# Mutating a minibinder against a Vibrio Crp/Fnr family transcriptional regulator

The target is a Crp/Fnr family transcriptional regulator from Vibrio, possibly one domain of it: MTPQEQAIYQEFILQMQDYGLNENETLELFEASSILELPTRHILVNQGEQPSHIYFVFEGVCHASYLTSQGDTLSKEFFWGQEWILDCEAITKLSPTPYLLETLSPVTLLCLPIEVIQHWRAILHPMYVKLLEAQLIHKENKERFSLLYTPEQRYQIIAQQFPDLIERLSDHHLAAYLGITPEELSDLSA

The starting minibinder is: GITLEQAIRRLERTAENRDPKRVLRVFSKFMWRHNGAEIFNKHFAKPKEILRRLKEVKGDKEKFREVFNELLELLRRILEEYFSQ

A model of the two together, with the target as the first chain:
């Protein structure tokens, strides 16, 4: 392994401990994967495509959005490090991906064939359960974040906990993440 | 799940490069993934204050290390609170 690949692997070991993988399982997963370094505005999945891969983000920002029948783009979700990108609904329904997935910055990813998670689901591997739990907990926390905090509090929490996200997102995308208008964001950040 | 001691060791490993924004991102992602976001949100403003101080002492290696250790101690206390539930 190159020094860069070794550093990615060492971080991957630490992150996969959260999902209950031992070192042998983590190495097998890493060897089944590809390391992708992609520029900004790279399309990972077009809306309507059958899902073929899942991703783990080490660095950079990815964004999922819906392209509506009226031609508008609606922000669904952001991914900016130390997390998996997968669509449990598409995996369980064997259905096309309902969103566009693209990079908003240069990114470093692991790219894995979807067959890996399909296999985990089929055998009820603890990794699959842990992935679902992590996604549910994240969604619950984001819902509480949106419901229990004012726009000002939401901005301050993100500025405290994820200062690099503030730096990486355009105002338009940051406003979408915070659930506010660009005008509201301008007032909060002035 | 992992134990408190495993979480502390991972925090220390992440902190080896002394990059405070990366340390916060990795820590914050852990808390949000593991149902600890509410506890971490109670420490509103504290990491921002420490980051500001780190910027002020950036050119002083000894003072930077001292303030960086304050960040780690804050994050350790948040982990201790989380695992005590």
């Amino acid at each position: 392994m190159t020094p860069q690949e070794q550093a990615i692997y060492q971080e991957f070991i630490l992150q996969m401990q959260d999902y209950g993988l031992n070192e042998n399982e983590t190495l097998e997963l890493f060897e089944a994967s590809s390391i992708l370094e992609l520029p900004t505005r790279h399309i990972l999945v077009n809306q309507g495509e059958q899902p073929s891969h899942i991703y783990f983000v080490f660095e950079g920002v990815c964004h999922a959005s819906y392209l509506t029948s009226q031609g508008d783009t609606l922000s669904k979700e952001f991914f900016w490090g130390q997390e998996w990108i997968l669509d449990c609904e598409a995996i369980t329904k064997l259905s096309p991906t309902p969103y566009l997935l693209e990079t908003l910055s240069p990114v470093t990813l692991l790219c894995l064939p979807i067959e890996v998670i399909q296999h985990w689901r089929a055998i009820l591997h603890p990794m699959y359960v842990k992935l679902l739990e992590a996604q549910l907990i994240h969604k619950e926390n984001k819902e509480r974040f949106s419901l229990l905090y004012t726009p000002e509090q939401r901005y301050q929490i993100i500025a405290q906990q994820f200062p690099d996200l503030i730096e990486r997102l355009s105002d338009h995308h940051l406003a979408a993440y915070l659930g506010i208008t660009p005008e509201e964001l301008s007032d909060l950040s002035a | 799940g992992i134990t408190l001691e495993q979480a502390i060791r991972r925090l220390e490993r992440t902190a080896e490069n002394r990059d405070p924004k990366r340390v916060l991102r990795v820590f914050s992602k852990f808390m949000w993934r593991h149902n600890g976001a509410e506890i971490f949100n109670k420490h509103f403003a504290k990491p921002k204050e420490i980051l500001r101080r780190l910027k002020e002492v950036k050119g002083d290696k000894e003072k930077f290390r001292e303030v960086f250790n304050e960040l780690l101690e804050l994050l350790r206390r948040i982990l201790e609170e989380y695992f005590s539930q």

All structures and outcomes here are computed, not measured, and come from scoring predicted interfaces.

## Helix 2 and its flanking helices

The first round brings Arg25Asn/Phe40Thr to the binder, and predicted affinity falls. Arg25, on helix 2, forms salt bridges with target Glu59 and Asp164 and lies against Trp80; the short, neutral asparagine trades these for packing on target Phe162. On helix 3, Thr40 still meets target Gln161. Either mutation could be responsible, and the starting design remains the running best.

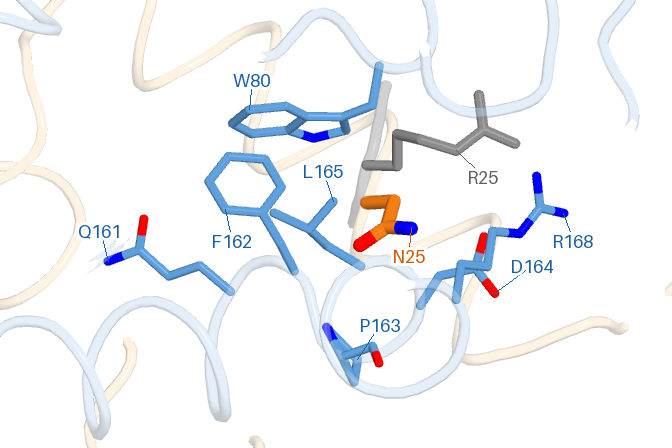
Arg25Asn, with the old side chain gray, the new one orange, and target residues including Trp80, Phe162 and Asp164 blue. Throughout, dashed lines are the polar contacts of just the one model drawn; the text goes by what most predictions agree on, which may be fewer bonds.

Leu24Phe/Val26Ala is predicted to be strongly deleterious. Leu24 only grazes target Gln160, Gln161 and Pro163, while Val26 rests on target Gln82. The mutant cannot be placed confidently, so there are no new contacts to explain the loss.

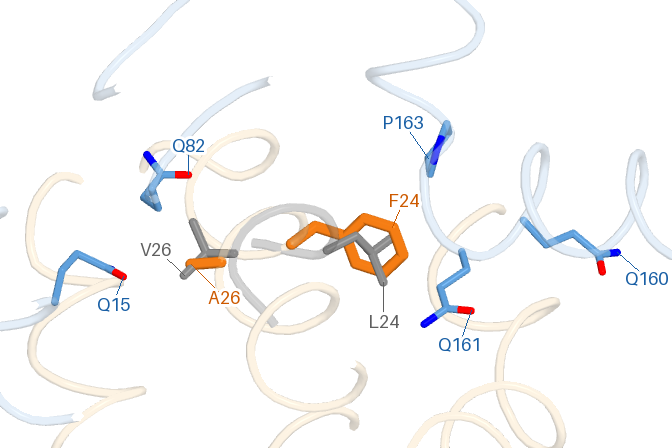
Leu24Phe/Val26Ala beside target Gln82, Gln161 and Pro163.

With Arg25Ser/Lys46Glu, predicted affinity rises, and this becomes the running best. Ser25 sits against target Phe162 and hydrogen-bonds to the Asp164 backbone, while Glu46 makes no lasting contact. Binder Arg22 leaves target Glu11 and takes over the salt bridges to Glu59 and Asp164. Serine may help by adding a backbone bond that asparagine lacked, though its effect is not separated from that of Glu46.

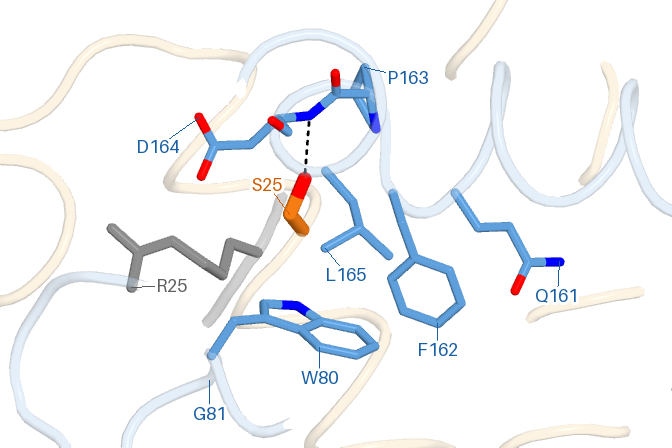
Arg25Ser beside target Trp80, Phe162 and Asp164.

Arg22Met/Asn41Ala is expected to be a much weaker binder. Besides its salt bridges, Arg22 donates hydrogen bonds to the backbone of target Phe58 and Trp80, and uncharged methionine can do neither job. Ala41 also gives up the hydrogen bond to target Gln161, so polar contacts disappear from separate parts of the interface.

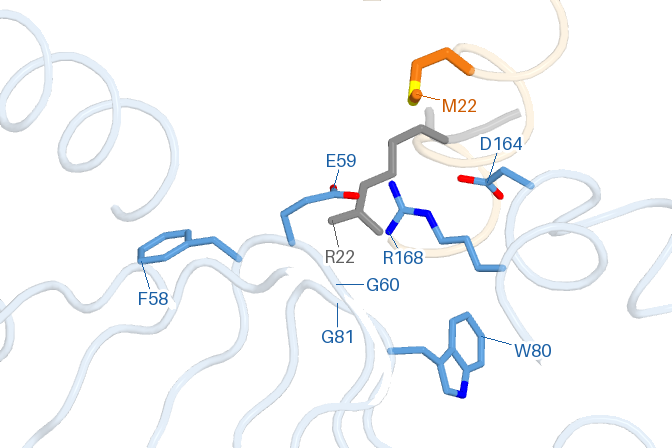
Arg22Met beside target Phe58, Glu59, Trp80 and Asp164.

The next round, Arg13Met/Val26Ala, is inferior by the score. On helix 1, Met13 preserves the packing against target Leu14 but cannot replace arginine's hydrogen bond to the Ala7 backbone. Ala26 loses valine's contact with target Gly81 and Gln82, probably because it is too short.

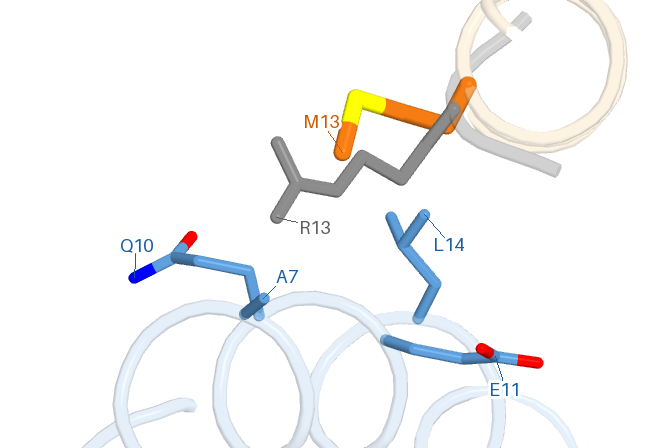
Arg13Met beside target Ala7, Glu11 and Leu14.

Arg22Met/Phe44Leu lowers predicted affinity. Leu44 reaches the same target residues as phenylalanine, Ile157, Gln160 and Gln161, whereas Met22 merely brushes target Gly81 and Asp164. The lost arginine network is therefore the likelier cause.

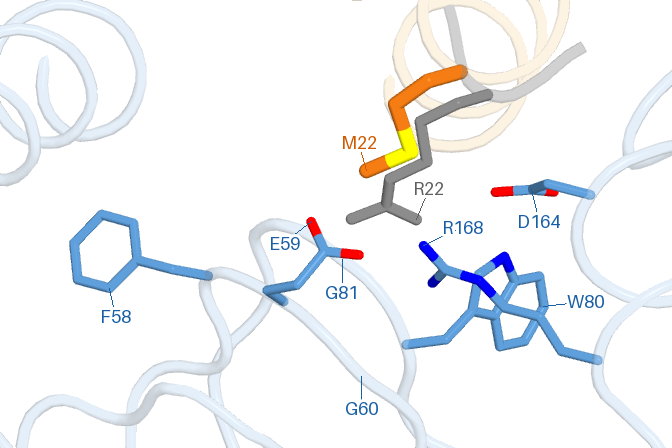
Arg22Met with target Glu59, Gly81 and Asp164.

Arg22Met/Ala45Pro is predicted to be deleterious. Neither alanine nor proline at binder position 45 holds a target contact, and Met22 hardly reaches target Asp164. Methionine has now lost alongside three different partners, which suggests that this acidic patch favors a positively charged hydrogen-bond donor.

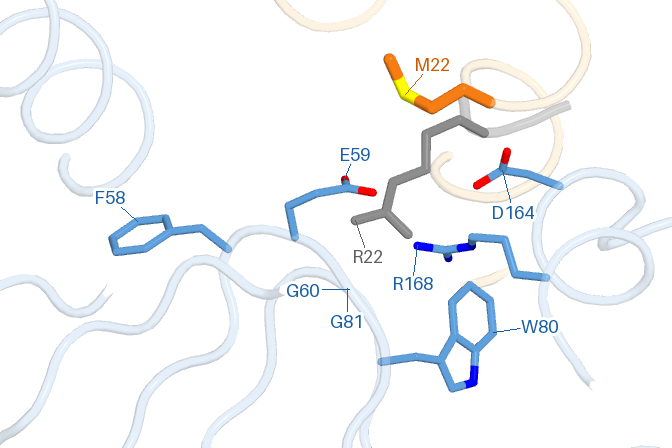
Arg22Met near target Glu59, Trp80 and Asp164.

## Around target Gln161 and Pro163

Phe40Leu/Asn41Ala, still on the Arg25Ser/Lys46Glu background, gives what is expected to be a weaker binder. Leu40 maintains contact with target Gln161, but Ala41 has no amide to hydrogen-bond with it. Farther away, binder Arg18 loses its salt bridges to target Glu11 and Glu59, so the cost may be spread across the interface.

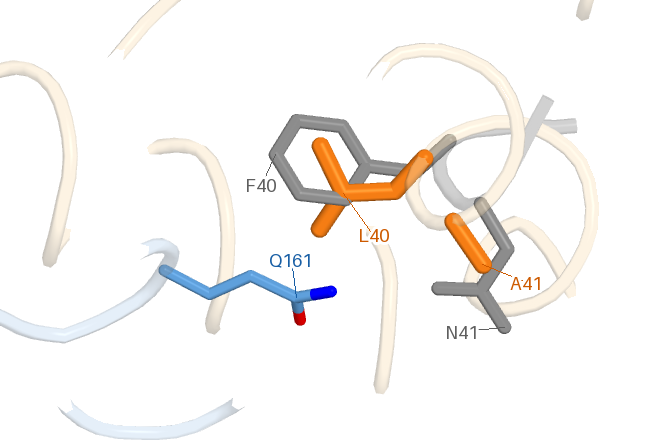
Phe40Leu/Asn41Ala beside target Gln161.

With Lys21Arg/Leu51Ala, predicted affinity falls sharply. Arg21 keeps lysine's salt bridge to target Glu167 and even adds a hydrogen bond to the Pro163 backbone. Ala51, however, no longer covers that proline's nonpolar ring. Losing the leucine seems the more probable cause, although the binder's Arg18 salt bridges also disappear.

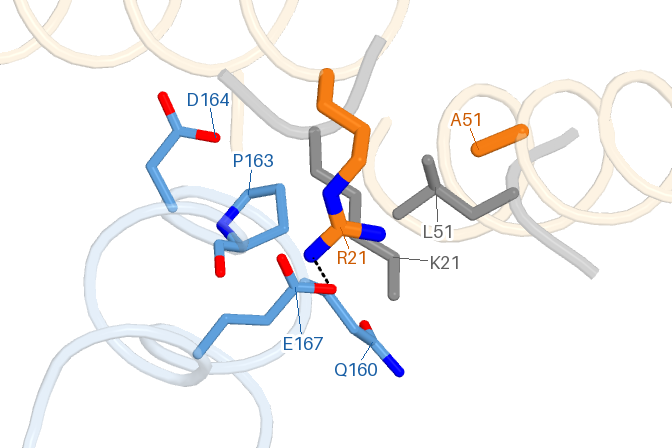
Lys21Arg/Leu51Ala beside target Pro163 and Glu167.

Ser28Tyr/Pro47Asn is far inferior by the score. Ser28 tucks against target Gln161 and Phe162 and hydrogen-bonds to the Gln161 backbone. Tyrosine touches both and still bonds to Gln161, but no longer to its backbone, perhaps because the hydroxyl sits so much farther out. Asn47 gives up proline's glancing contact with target Gln160.

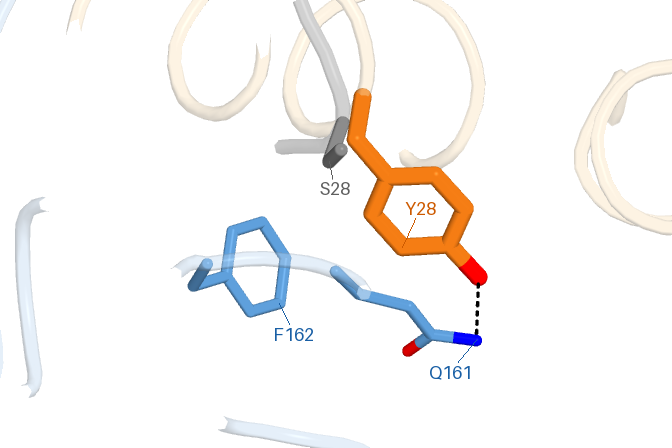
Ser28Tyr beside target Gln161 and Phe162.

Phe40Gln/Pro47Leu is predicted to be highly deleterious. Gln40 exchanges packing against target Gln161 for a hydrogen bond to its backbone, and Leu47 only skims target Pro163. The new bond may not repay the lost nonpolar surface, and replacing proline could alter the shape of helix 3.

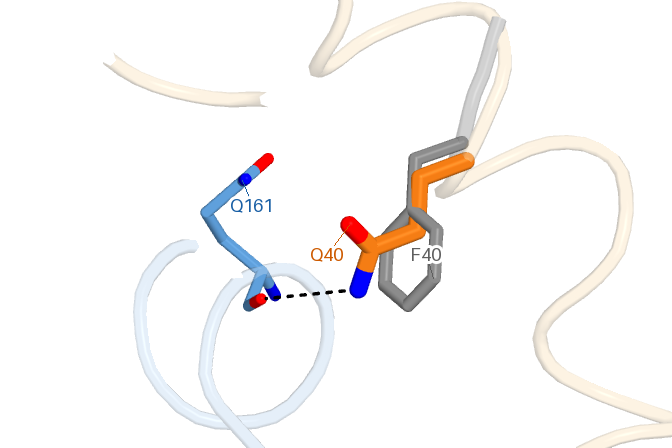
Phe40Gln beside target Gln161, with the old binder laid onto the new pose.

## The center of the interface and helix 3

Ser28Val/Lys29Arg makes predicted affinity fall steeply. Valine still meets target Gln161 and Phe162 but has no hydroxyl for the backbone bond, which both replacements of Ser28 have now lost. Arg29 retains the salt bridge to target Glu83, yet drops lysine's bond to the Phe78 backbone and its contact with His138. Conserving charge does not conserve those finer contacts.

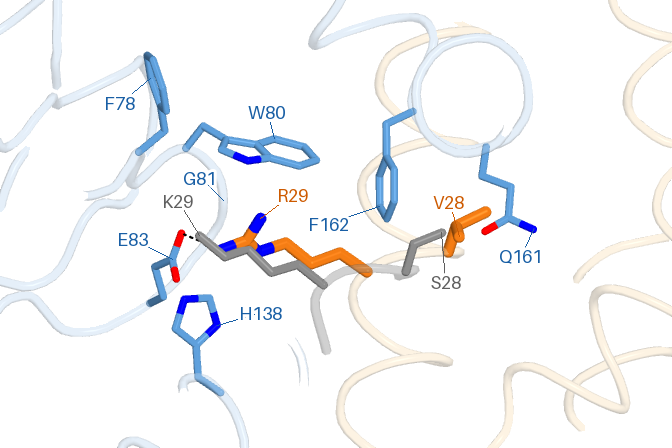
Ser28Val/Lys29Arg among target Phe78, Glu83, His138 and Gln161.

Trp32Met/Asn35Leu is expected to bind far more weakly. Trp32 spreads across target His138, Asn141, Lys142, Phe145 and Phe162 and hydrogen-bonds to Gln161, while Asn35 leans on target Ile137. No reliable pose emerges for the mutant. Flexible methionine plausibly cannot stand in for the broad indole ring, but the loop mutation may contribute too.

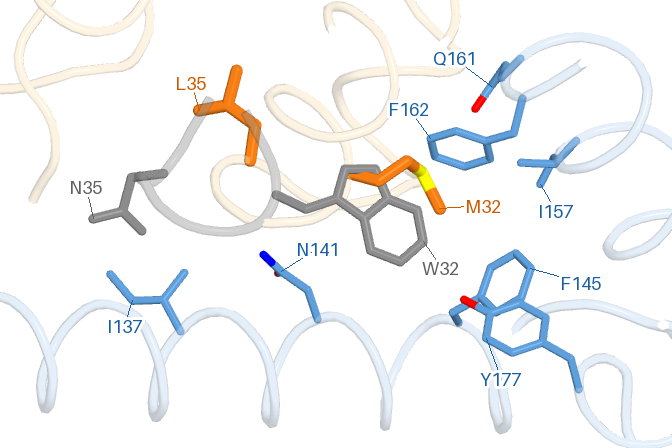
Trp32Met/Asn35Leu among target Ile137, Asn141, Phe145 and Phe162.

Phe40Leu/Phe44Leu is predicted to be beneficial and becomes the running best. Both leucines lie against target Gln161, and Leu44 keeps the contact with Gln160 while losing Ile157. No contact is gained, so the contacts do not explain the improvement. Each leucine appeared earlier in a losing pair, which points suspicion at their partners then, Asn41Ala and Arg22Met, although the leucines may help only together.

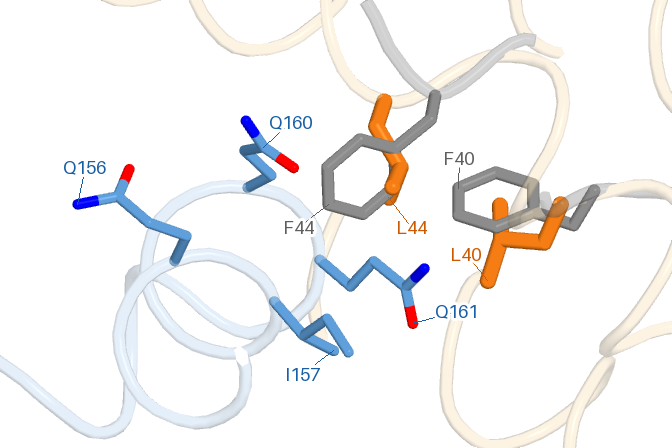
Phe40Leu/Phe44Leu beside target Ile157, Gln160 and Gln161.

## The edges of the interface

On this new background, Gln6Asn/His34Tyr is markedly inferior by the score. Asn6 hydrogen-bonds to target Gln17 where glutamine packed against it, and binder Ile2 loses its hold on the same residue. Tyr34 scarcely meets target Asp18, on which histidine rested. The larger ring may fit poorly there, or helix 1 may suffer from the reduced packing.

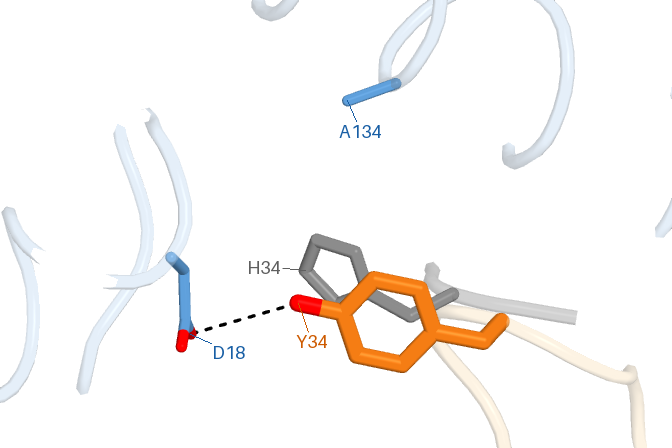
His34Tyr beside target Asp18 and Ala134.

Leu24Arg/Leu40Phe brings a large fall in predicted affinity. Arg24 abandons leucine's nonpolar contact with target Pro163 for Gln161 and the Gln160 backbone, while the restored Phe40 touches target Gln161 and Phe162. The whole binder shifts, and its N-terminal region loses contacts with target Leu14 and Gln17, so the damage probably extends beyond the mutated sites.

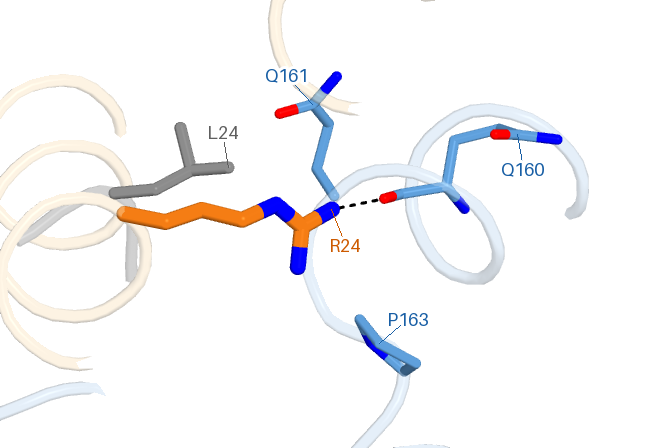
Leu24Arg beside target Gln160, Gln161 and Pro163, with the old binder laid onto the new pose.

Lys21Thr/Arg22His is expected to be a weaker binder than the running best. Thr21 stays against target Pro163 but forfeits the salt bridge to Glu167. His22 loses arginine's backbone hydrogen bonds and its salt bridge to target Glu59. Both replacements are shorter and essentially neutral, which likely suits this acidic surface poorly.

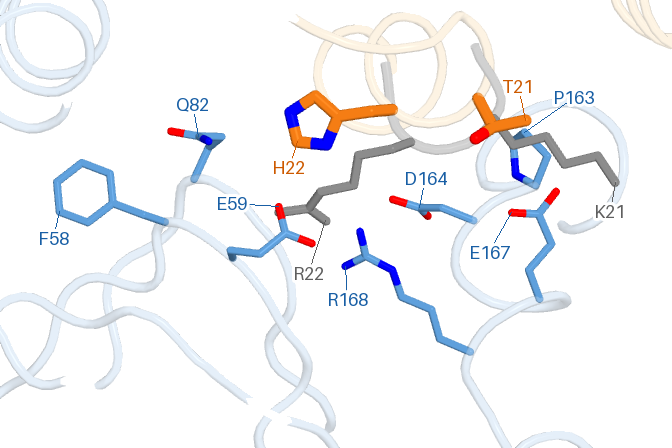
Lys21Thr/Arg22His among target Glu59, Pro163, Asp164 and Glu167.

## What the target wants from a binder

The overall best design carries Arg25Ser/Phe40Leu/Phe44Leu/Lys46Glu. It is far superior to the start by the score, and its interface is confidently predicted.

Its sequence is: GITLEQAIRRLERTAENRDPKRVLSVFSKFMWRHNGAEILNKHLAEPKEILRRLKEVKGDKEKFREVFNELLELLRRILEEYFSQ

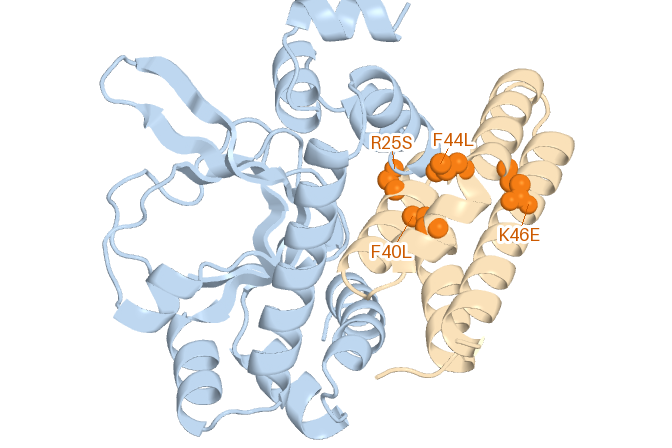
The final complex, with the target pale blue, the binder pale orange, and side chains that differ from the start as orange spheres.

The predictions favor an interface carried by binder helix 2. Long, positive side chains face the target's acids: Lys21 pairs with target Glu167, Arg22 with target Glu59, and Lys29 and Arg33 with target Glu83. Small serines at binder positions 25 and 28 hydrogen-bond to the target backbone near Phe162, and binder Trp32 supplies a broad aromatic surface.

Around that center, the models favor moderate nonpolar side chains: Leu24 and Leu51 on target Pro163, Val26 on target Gly81 and Gln82, and Leu40 and Leu44 on target Gln161, which binder Asn41 also hydrogen-bonds. Helix 1 adds packing along target Leu14 and Gln17, and binder His34 rests on target Asp18.

The predictions disfavor neutralizing binder position 22, enlarging Ser28, replacing Trp32, adding bulk or charge at position 24, and trimming Val26, Asn41 or Leu51 to alanine. Because every round pairs two mutations, these preferences are inferences. Several losing designs gain a hydrogen bond, so a new bond appears to be a poor trade when it comes at the expense of existing packing or salt bridges.